# Design review: a minibinder for a Bacilli TNT domain

The target is a TNT domain-containing protein from Bacilli, possibly a single domain of it: MVDKAGKPITVDADLKAGQIIDRYGNSFGKFTSPVEDGNILAYDTRGLPYPESSKTYHQYEVVTDINLENVQKAYNKLSPVEQGKLANDMIKHKFSLEDIANPKSGKISKVFGAGGGTQIQLGTVVDWYEKLNLLKEVK

The starting design is a 94-residue minibinder: SRARDERAAREILRLLRELRELARQARAAGPGSPEQQRFKRRIQEVRFQIGRLIMRNPGVLRLFSPRTIRKLDQIFEGHQDGDPDEDFLDVILN

In silico complex, binder last:
């Protein structure tokens, strides 16, 4: 979905403790989808050109409300080494703690498959959310 | 067939190189210029060609390095039908 200027239409994704999101692919990506009331979005709605069998499937639980206060607390709990690694990644990949605290939601366009699924774009890769203890994998 | 998958993989790698060249050209053309818009449209065309090759030849995915798979994932997750923004150009280039 795009606006009149051709930019994707997104809104803040208000991720609260206990919510489930999922992803087809490893933890080094930032694009997920909501799992609401146990309902998993059909693969065909996710706009991926890959066969479903080529990707591993993962679900994550939101550990604590995703907001700047809790993200700052999570950052402060990292060891100095991990803090340095995240700070370097923020410079290299041009994101901030505010981006981590403010994931975005939008609808997938019909390009590969039916599209129309809701996508949640995290501020960085799932791996950092796990290291910050903001997400934990549930199987 | 393996031979068909290998041919598709070589074409995808060629198209990824073309995509990088187009992204450099789009950035060099400057924001908002008609030239940049032409490069951005070409970027979306090449992206679509890569996706079609994957859909038609899914066996190619076993032929790529983890680094190449990560790049493809970045290209195909998000921003699928809008104008490539600076973030997407960075995805292509880095």
């Amino acid at each position: 979905m795009v606006d009149k200027a051709g930019k994707p239409i997104t809104v803040d994704a208000d991720l609260k403790a206990g919510q489930i999101i999922d992803r087809y692919g490893n933890s080094f990506g930032k694009f997920t989808s909501p799992v609401e009331d146990g309902n998993i979005l059909a693969y065909d709605t996710r706009g991926l050109p890959y066969p479903e069998s080529s990707k591993t499937y993962h679900q994550y639980e939101v550990v604590t409300d995703i907001n700047l206060e809790n993200v700052q607390k999570a950052y402060n709990k990292l060891s100095p080494v991990e803090q340095g690694k995240l700070a370097n990644d923020m410079i290299k990949h041009k994101f901030s703690l505010e981006d981590i605290a403010n994931p975005k939601s939008g609808k997938i366009s019909k390009v590969f498959g039916a599209g129309g699924g809701t996508q949640i774009q995290l501020g960085t890769v799932v791996d950092w959310y796990e290291k910050l203890n903001l997400l934990k994998e549930v199987k | 067939s393996r031979a068909r998958d290998e041919r598709a993989a070589r074409e995808i790698l060629r198209l990824l190189r073309e995509l990088r060249e187009l992204a450099r050209q789009a950035r060099a053309a400057g924001p908002g210029s008609p030239e940049q818009q032409r490069f951005k449209r070409r970027i979306q065309e090449v992206r679509f060609q890569i996706g079609r090759l994957i859909m038609r030849n899914p066996g190619v995915l076993r032929l790529f390095s983890p680094r190449t798979i990560r790049k493809l994932d970045q290209i195909f997750e998000g921003h699928q039908d809008g104008d490539p923004d600076e973030d997407f150009l960075d995805v292509i280039l880095n």

The site is built largely from target loops. Target Pro49, Tyr50, Pro51, Val111 and Phe112 form a mostly nonpolar surface that meets binder helices 2, 3 and 4. Target Arg23, Lys55 and Lys94 pair with acidic binder residues, and the binder loop after helix 4 runs past target Phe31 and Ser109.

All structures and outcomes here are computed, so they are plausible predictions that no measurement has confirmed. Each step makes replacements in the parent, the best binder up to that point.

## The binder loop and its flanking helices

Step 1 changes Arg47 to Met in helix 2 and Asp83 to His in the loop. Arg47 only grazes target Phe112, as Asp83 does target Ala5 and Gly6. The pair is predicted to weaken binding. Met47 remains marginal, while His83 settles against target Val2 and Pro8. That added packing does not explain the decline.

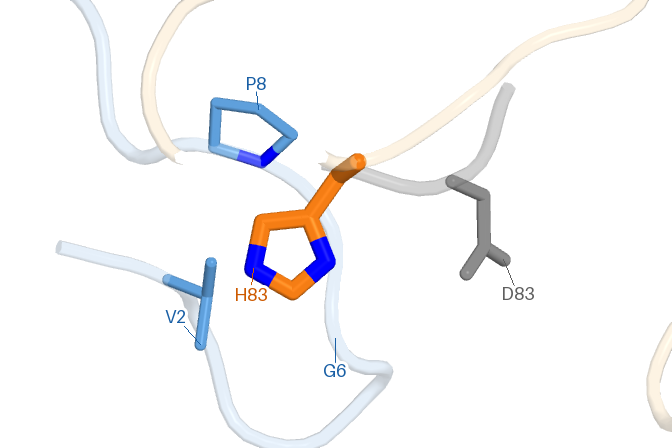
Asp83 to His near target Val2, Gly6 and Pro8, with the old binder laid onto the new pose, the old side chain gray, the new one orange and target residues blue. Here and below, any dashes link polar atoms that lie close in one sampled model; only those that persist from model to model count as bonds in the text.

Step 2 lengthens two acids, Asp73 to Glu and Asp81 to Glu. In helix 4, Asp73 hydrogen-bonds to target Tyr50 through both backbone and side chain, and forms a salt bridge with target Lys55. Asp81 hydrogen-bonds to target Ser109. Predicted affinity is far lower, and the binder can no longer be placed reliably. Since charge is conserved, side-chain reach probably matters at one or both positions.

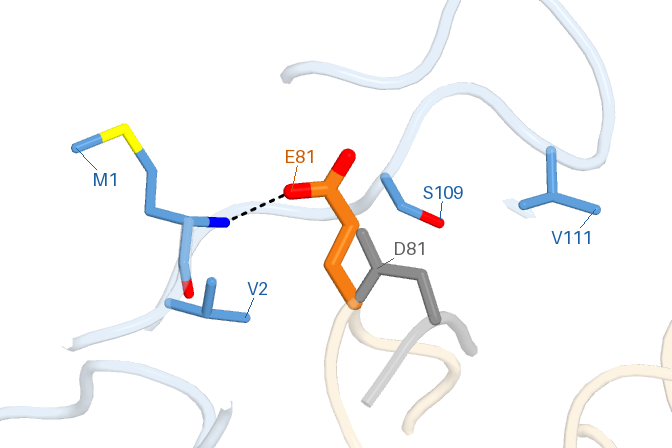
Asp81 to Glu, shown with target Met1, Val2, Ser109 and Val111.

Step 3 combines Leu61 to Tyr with Gln80 to Leu. Leu61, in helix 3, rests on target Tyr50 and Pro51, whereas Gln80 has no consistent partner. The result is computed to be unfavorable. Tyr61 keeps target Tyr50 but loses Pro51, and Leu80 finds no lasting contact. Binder Leu72 and Asp73 also lose their hydrogen bonds to target Tyr50, which suggests that the larger ring disturbs the fit around it.

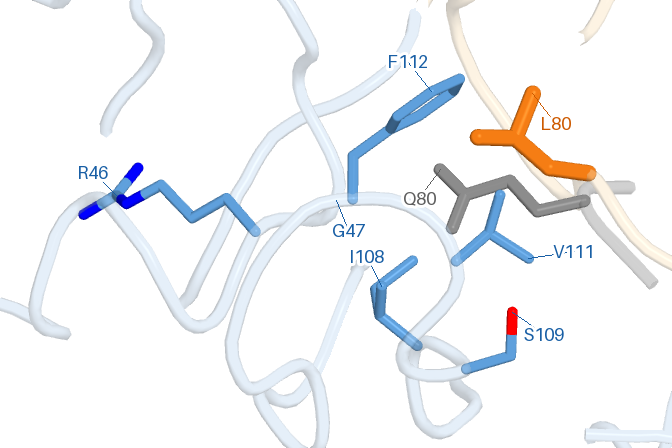
Gln80 to Leu amid target Arg46, Gly47, Ile108, Ser109, Val111 and Phe112.

## Around target Tyr50 and Arg23

Step 4 takes Phe76 to Leu and Glu77 to Arg. Phe76 lies against target Pro49, Tyr50 and Phe112, while Glu77 pairs with target Arg23 and leans on target Phe31. These replacements are expected to reduce affinity sharply, and no dependable complex emerges. Arg77 would put a positive charge beside a target arginine, and leucine would fill less space than the ring. Either could be responsible.

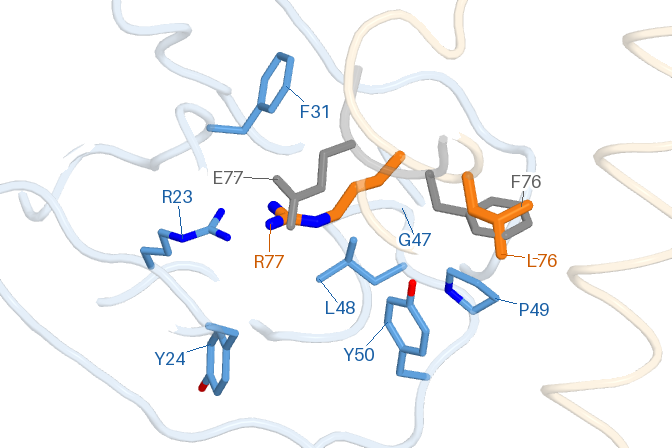
Glu77 to Arg and Phe76 to Leu, laid onto the parent's pose near target Arg23, Phe31, Pro49 and Tyr50.

In step 5, Leu61 to Phe accompanies Asp73 to Glu. Both original residues contact target Tyr50, with Leu61 also reaching target Pro51 and Asp73 target Lys55. Binding is predicted to be much weaker, with the binder's position left uncertain. Extra bulk at either position may crowd the target tyrosine.

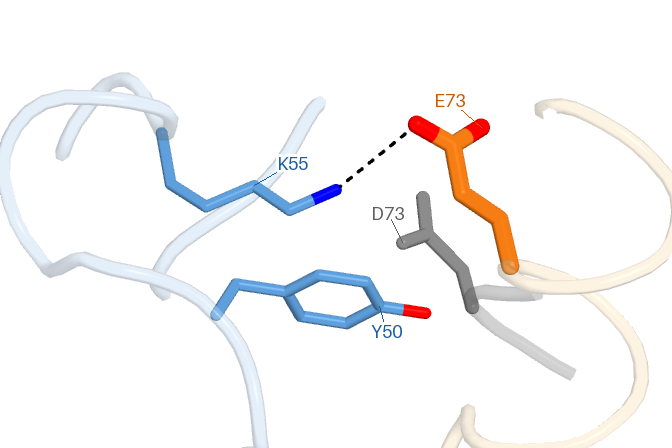
Asp73 to Glu beside target Tyr50 and Lys55.

Step 6 changes Glu77 to Tyr and Gln80 to Ser. Glu77 engages target Arg23 and Phe31, while Gln80 holds nothing steadily. The combination is predicted to be very harmful and yields no trustworthy bound structure. Tyrosine could in principle stack on the target phenylalanine, but it cannot form the salt bridge, whose loss is the likeliest cause.

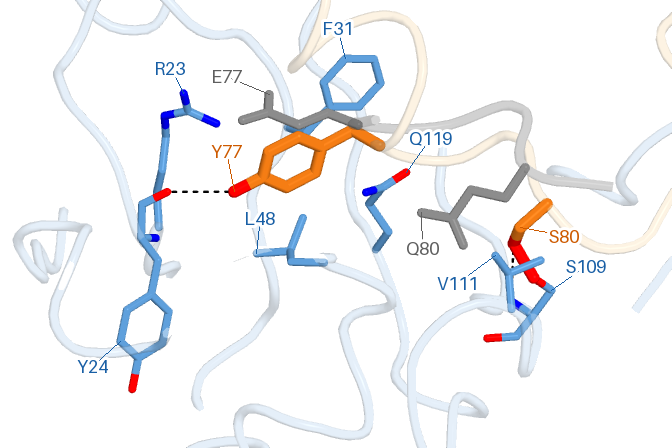
Glu77 to Tyr and Gln80 to Ser, with target Arg23, Phe31, Ser109 and Val111.

Step 7 pairs Leu72 to Ile with Asp73 to Glu. Both original residues hydrogen-bond to target Tyr50, Leu72 through its backbone, and Asp73 also pairs with target Lys55. Predicted affinity falls steeply, and the docking is unresolved. Glu73 has now fared badly with three different companions, which points to its extra length, although it is never tested alone. Isoleucine, branched close to the backbone, may also suit helix 4 less well.

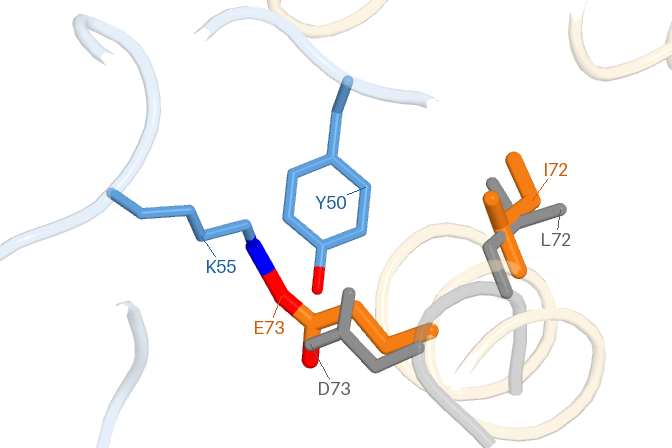
Asp73 to Glu and Leu72 to Ile next to target Tyr50 and Lys55.

Step 8 makes the replacements Asp73 to Leu and Glu77 to Tyr, at the acids that pair with target Lys55 and Arg23, respectively. This is computed to be highly unfavorable, leaving no reliable contacts to inspect. Neither new side chain is charged, and leucine cannot hydrogen-bond through its side chain, so the binder plausibly loses polar anchors that orient it.

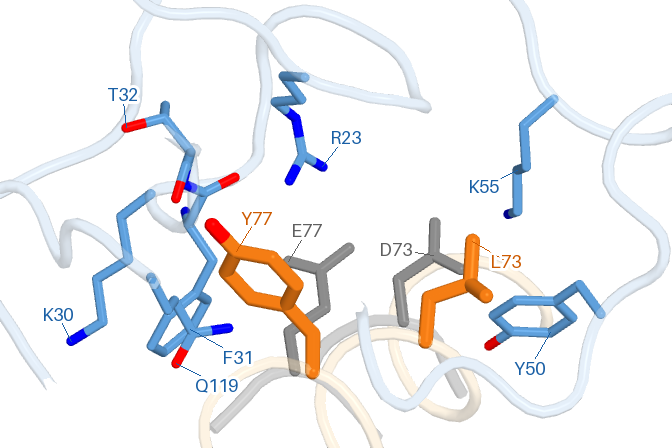
Glu77 to Tyr and Asp73 to Leu, laid onto the parent's pose by target Arg23, Phe31, Tyr50 and Lys55.

## The loop facing target Pro8

Step 9 changes Glu21 to Arg and His79 to Gln. Glu21, in helix 1, has no regular contact with the target, and His79 just brushes target Pro8. The pair is expected to enhance affinity, and this design becomes the parent. Gln79 now packs against target Pro8, and neighboring binder Gln80 gains contact with target Phe112. Arg21 still has no steady partner. A better-seated loop is a reasonable explanation, though an indirect effect of the charge reversal cannot be excluded.

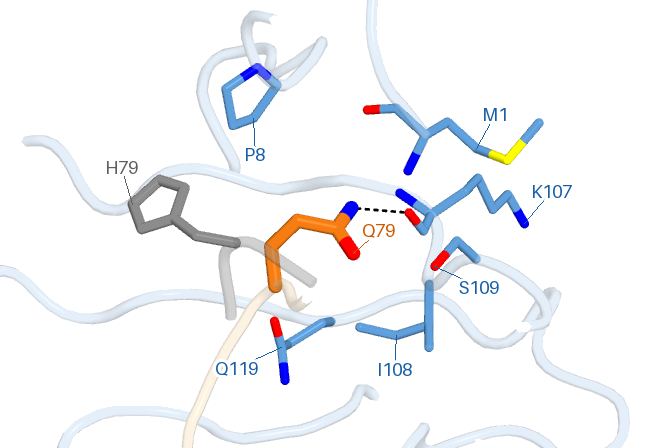
His79 to Gln among target Pro8, Ile108, Ser109 and Gln119.

Step 10 tries Met55 to Ile with Gln79 to His. Met55, in helix 2, lies on target Pro49 and Phe112, and Gln79 on target Pro8. Predicted affinity is lower than the parent's. Ile55 keeps the same partners, while His79 touches target Pro8, Gly106 and Gln119 and hydrogen-bonds to the last of these. The contacts do not account for the loss, a reminder that a richer network need not mean a better design.

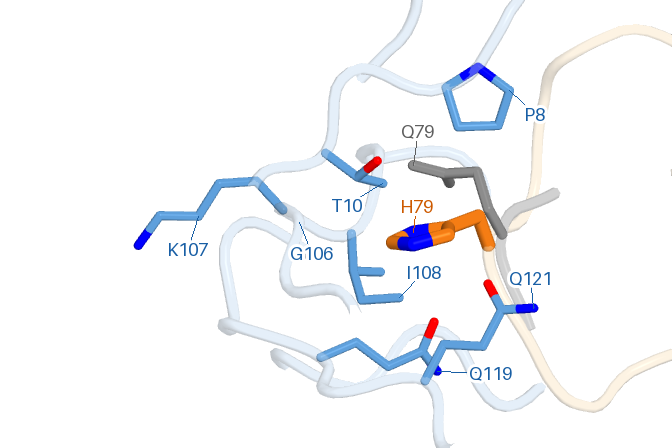
Gln79 to His, with target Pro8, Gly106 and Gln119.

Step 11 takes Gln79 to Ile and Asp81 to Asn. In this parent, Gln79 meets target Pro8, and Asp81 sits against target Val2 and Ser109. The change is predicted to be harmful. Ile79 makes no stable contact, and Asn81 only skims target Val2 and Gly6. The loop appears to loosen, perhaps for want of a polar side chain at 79 or a negative charge at 81.

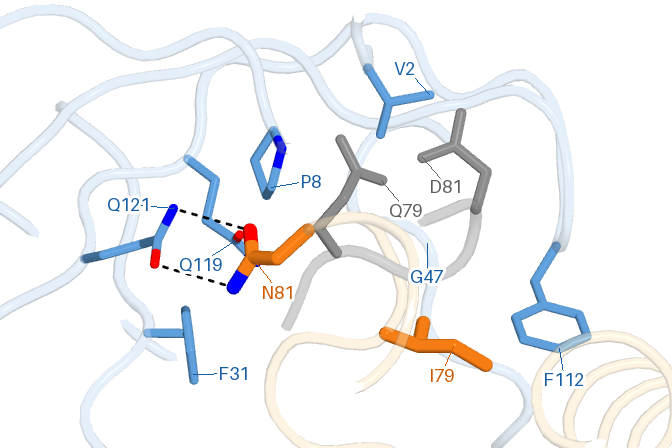
Gln79 to Ile and Asp81 to Asn near target Val2, Pro8 and Gln119.

## Target Phe31, Val111 and the Lys94 edge

Step 12 combines Glu77 to Trp with Asp87 to Glu. Glu77 still contacts target Arg23 and Phe31, while Asp87, in helix 5, lightly touches target Lys94. Together they are predicted to weaken binding greatly, and no convincing bound arrangement remains. As with tyrosine, a bulky neutral ring in place of the acid at 77 is the main suspect.

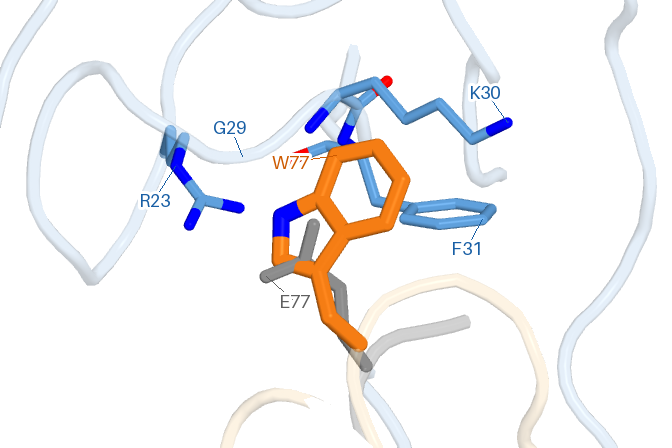
Glu77 to Trp, laid onto the parent's pose beside target Arg23, Gly29, Lys30 and Phe31.

Step 13 changes Phe48 to Ile and Glu77 to Asp. Phe48, in helix 2, covers target Val111, and Glu77 spans target Arg23 and Phe31. Predicted affinity is far higher, and both replacements pass into the new parent.

Ile48 retains target Val111. Asp77 keeps both the salt bridge and the contact with target Phe31, and adds packing on target Gly29 and a hydrogen bond to the backbone of target Lys30. Farther along the binder loop, Gln79 gains target Ile108 and a hydrogen bond to the backbone of target Ser109. Asp81 bonds to the backbone of target Met1, while Gln80 gives up target Phe112. The shorter acid may draw the loop closer while preserving its charge pair, but its share cannot be separated from that of Ile48.

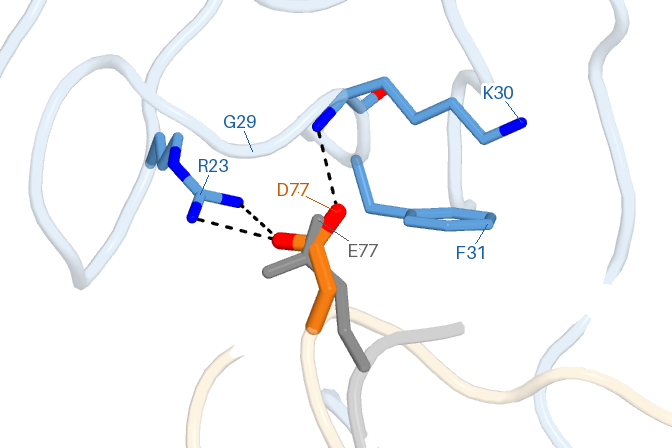
Glu77 to Asp, with target Arg23, Gly29, Lys30 and Phe31.

Step 14 tries Ile48 to Leu and Asp90 to Glu. Ile48 touches target Val111, and Asp90, in helix 5, forms a salt bridge with target Lys94. The pair is predicted to be harmless but no real help, so the parent stays. Leu48 reaches target Val111 and Phe112, while Glu90 trades the salt bridge for packing on target Lys92. Both positions may be tolerant, or a gain and a loss may cancel.

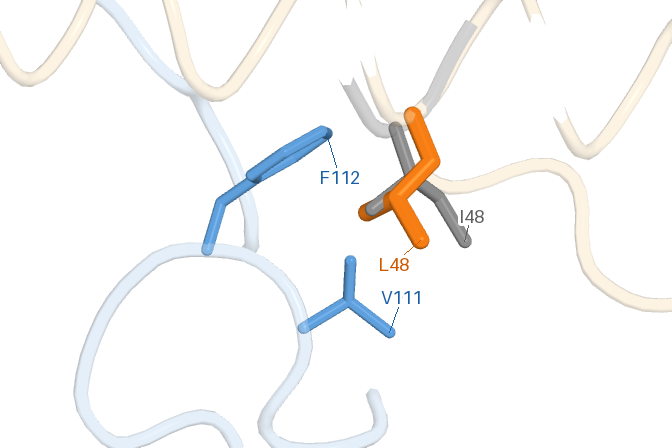
Ile48 to Leu beside target Val111 and Phe112.

## The nonpolar surface and the adjoining loop

Step 15 makes the replacements Met55 to Lys and Asp81 to Pro. Met55 contacts target Pro49 and Phe112, while Asp81 lies against target Met1 and Val2 and bonds to the backbone of the former. The variant is expected to reduce affinity. Lys55 stays on target Phe112 and hydrogen-bonds to its backbone, but leaves target Pro49. Pro81 touches target Met1, Val2, Pro8 and Ser109 without the old hydrogen bond. Binder Gln79 gains target Gly47 but loses hydrogen bonds to target Ser109 and Gln119. Proline may reshape the loop, and a charge at 55 may be costly on a nonpolar surface.

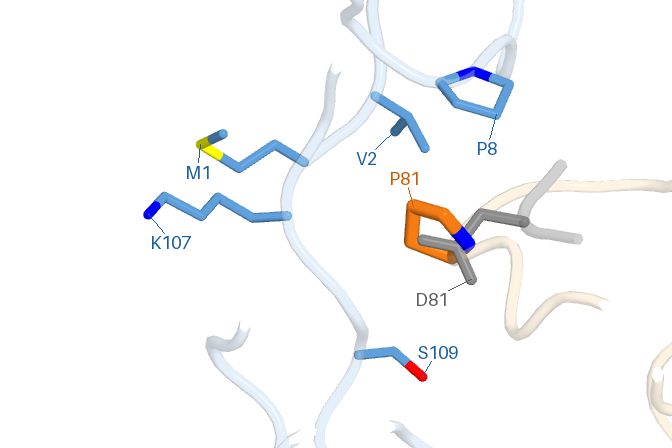
Asp81 to Pro among target Met1, Val2, Pro8, Lys107 and Ser109.

Step 16 changes Gly51 to Leu and Leu61 to Val. Gly51, in helix 2, is just within reach of target Pro49 and Phe112, and Leu61 rests on target Tyr50 and Pro51. The outcome is computed to be strongly unfavorable, with no well-defined complex. There may be too little room for leucine at 51, and valine may be too short at 61.

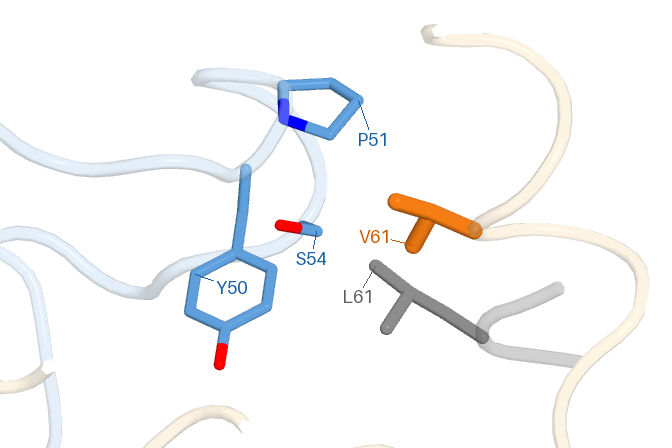
Leu61 to Val near target Tyr50, Pro51 and Ser54.

Step 17 pairs Leu61 to Tyr with Asp77 to Val. Leu61 contacts target Tyr50 and Pro51, and Asp77 engages target Arg23, Gly29, Lys30 and Phe31. Predicted affinity is much lower, and the binder's placement becomes doubtful. Tyr61 also appears in the milder setback of step 3, so losing the acid at 77 probably adds to the damage here.

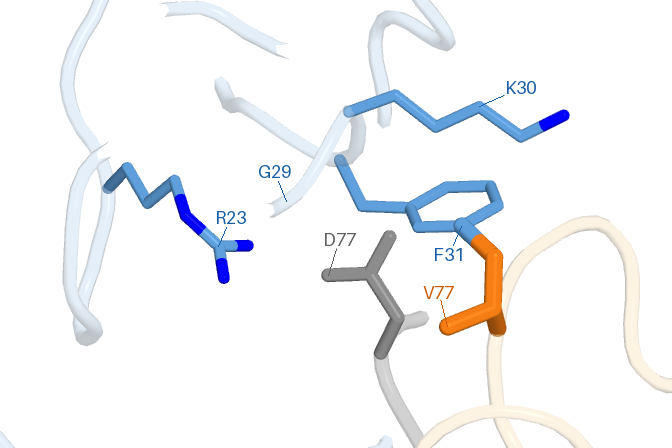
Asp77 to Val, with target Arg23, Gly29, Lys30 and Phe31.

## The whole interface

The best design comes from step 13 and is predicted to bind far more strongly than the start. It carries Glu21 to Arg, Phe48 to Ile, Glu77 to Asp and His79 to Gln. Its interface is modelled with confidence and also shows binder Gln80 against target Phe31 and binder Asp87 paired with target Lys30.

Its sequence is: SRARDERAAREILRLLRELRRLARQARAAGPGSPEQQRFKRRIQEVRIQIGRLIMRNPGVLRLFSPRTIRKLDQIFDGQQDGDPDEDFLDVILN

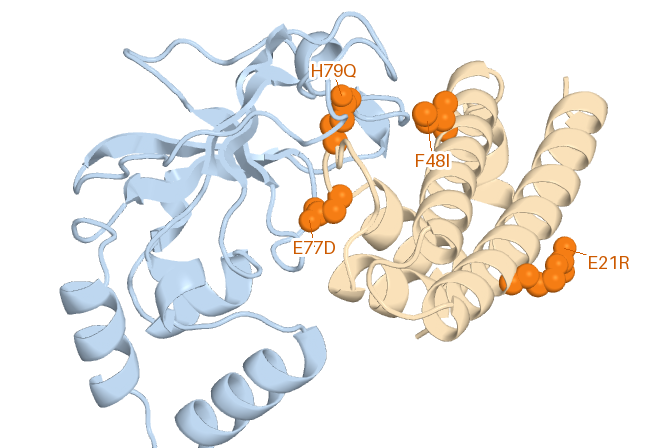
The final complex, with the target pale blue, the binder pale orange and side chains that differ from the start as orange spheres.

Because replacements always come in pairs, preferences at single positions remain inferences. The predictions favor a nonpolar binder face of Ile54, Met55, Pro58, Leu61 and Phe76 over target Pro49, Tyr50, Pro51 and Phe112, with isoleucine or leucine at 48 against target Val111. They favor short acids beside that face, with Asp73 for target Tyr50 and Lys55, and Asp77 for target Arg23 and the Lys30 backbone. In the binder loop they prefer Gln79 and Asp81, polar residues that hydrogen-bond to the target backbone, while position 90 appears to accept either acid.

Every variant that gives up aspartate at 73 or the negative charge at 77 is predicted to bind far more weakly, so those are the clearest changes to avoid. With less certainty, the predictions also discourage aromatic rings or valine at 61, bulk at 51, lysine or isoleucine at 55, leucine at 76 and proline at 81.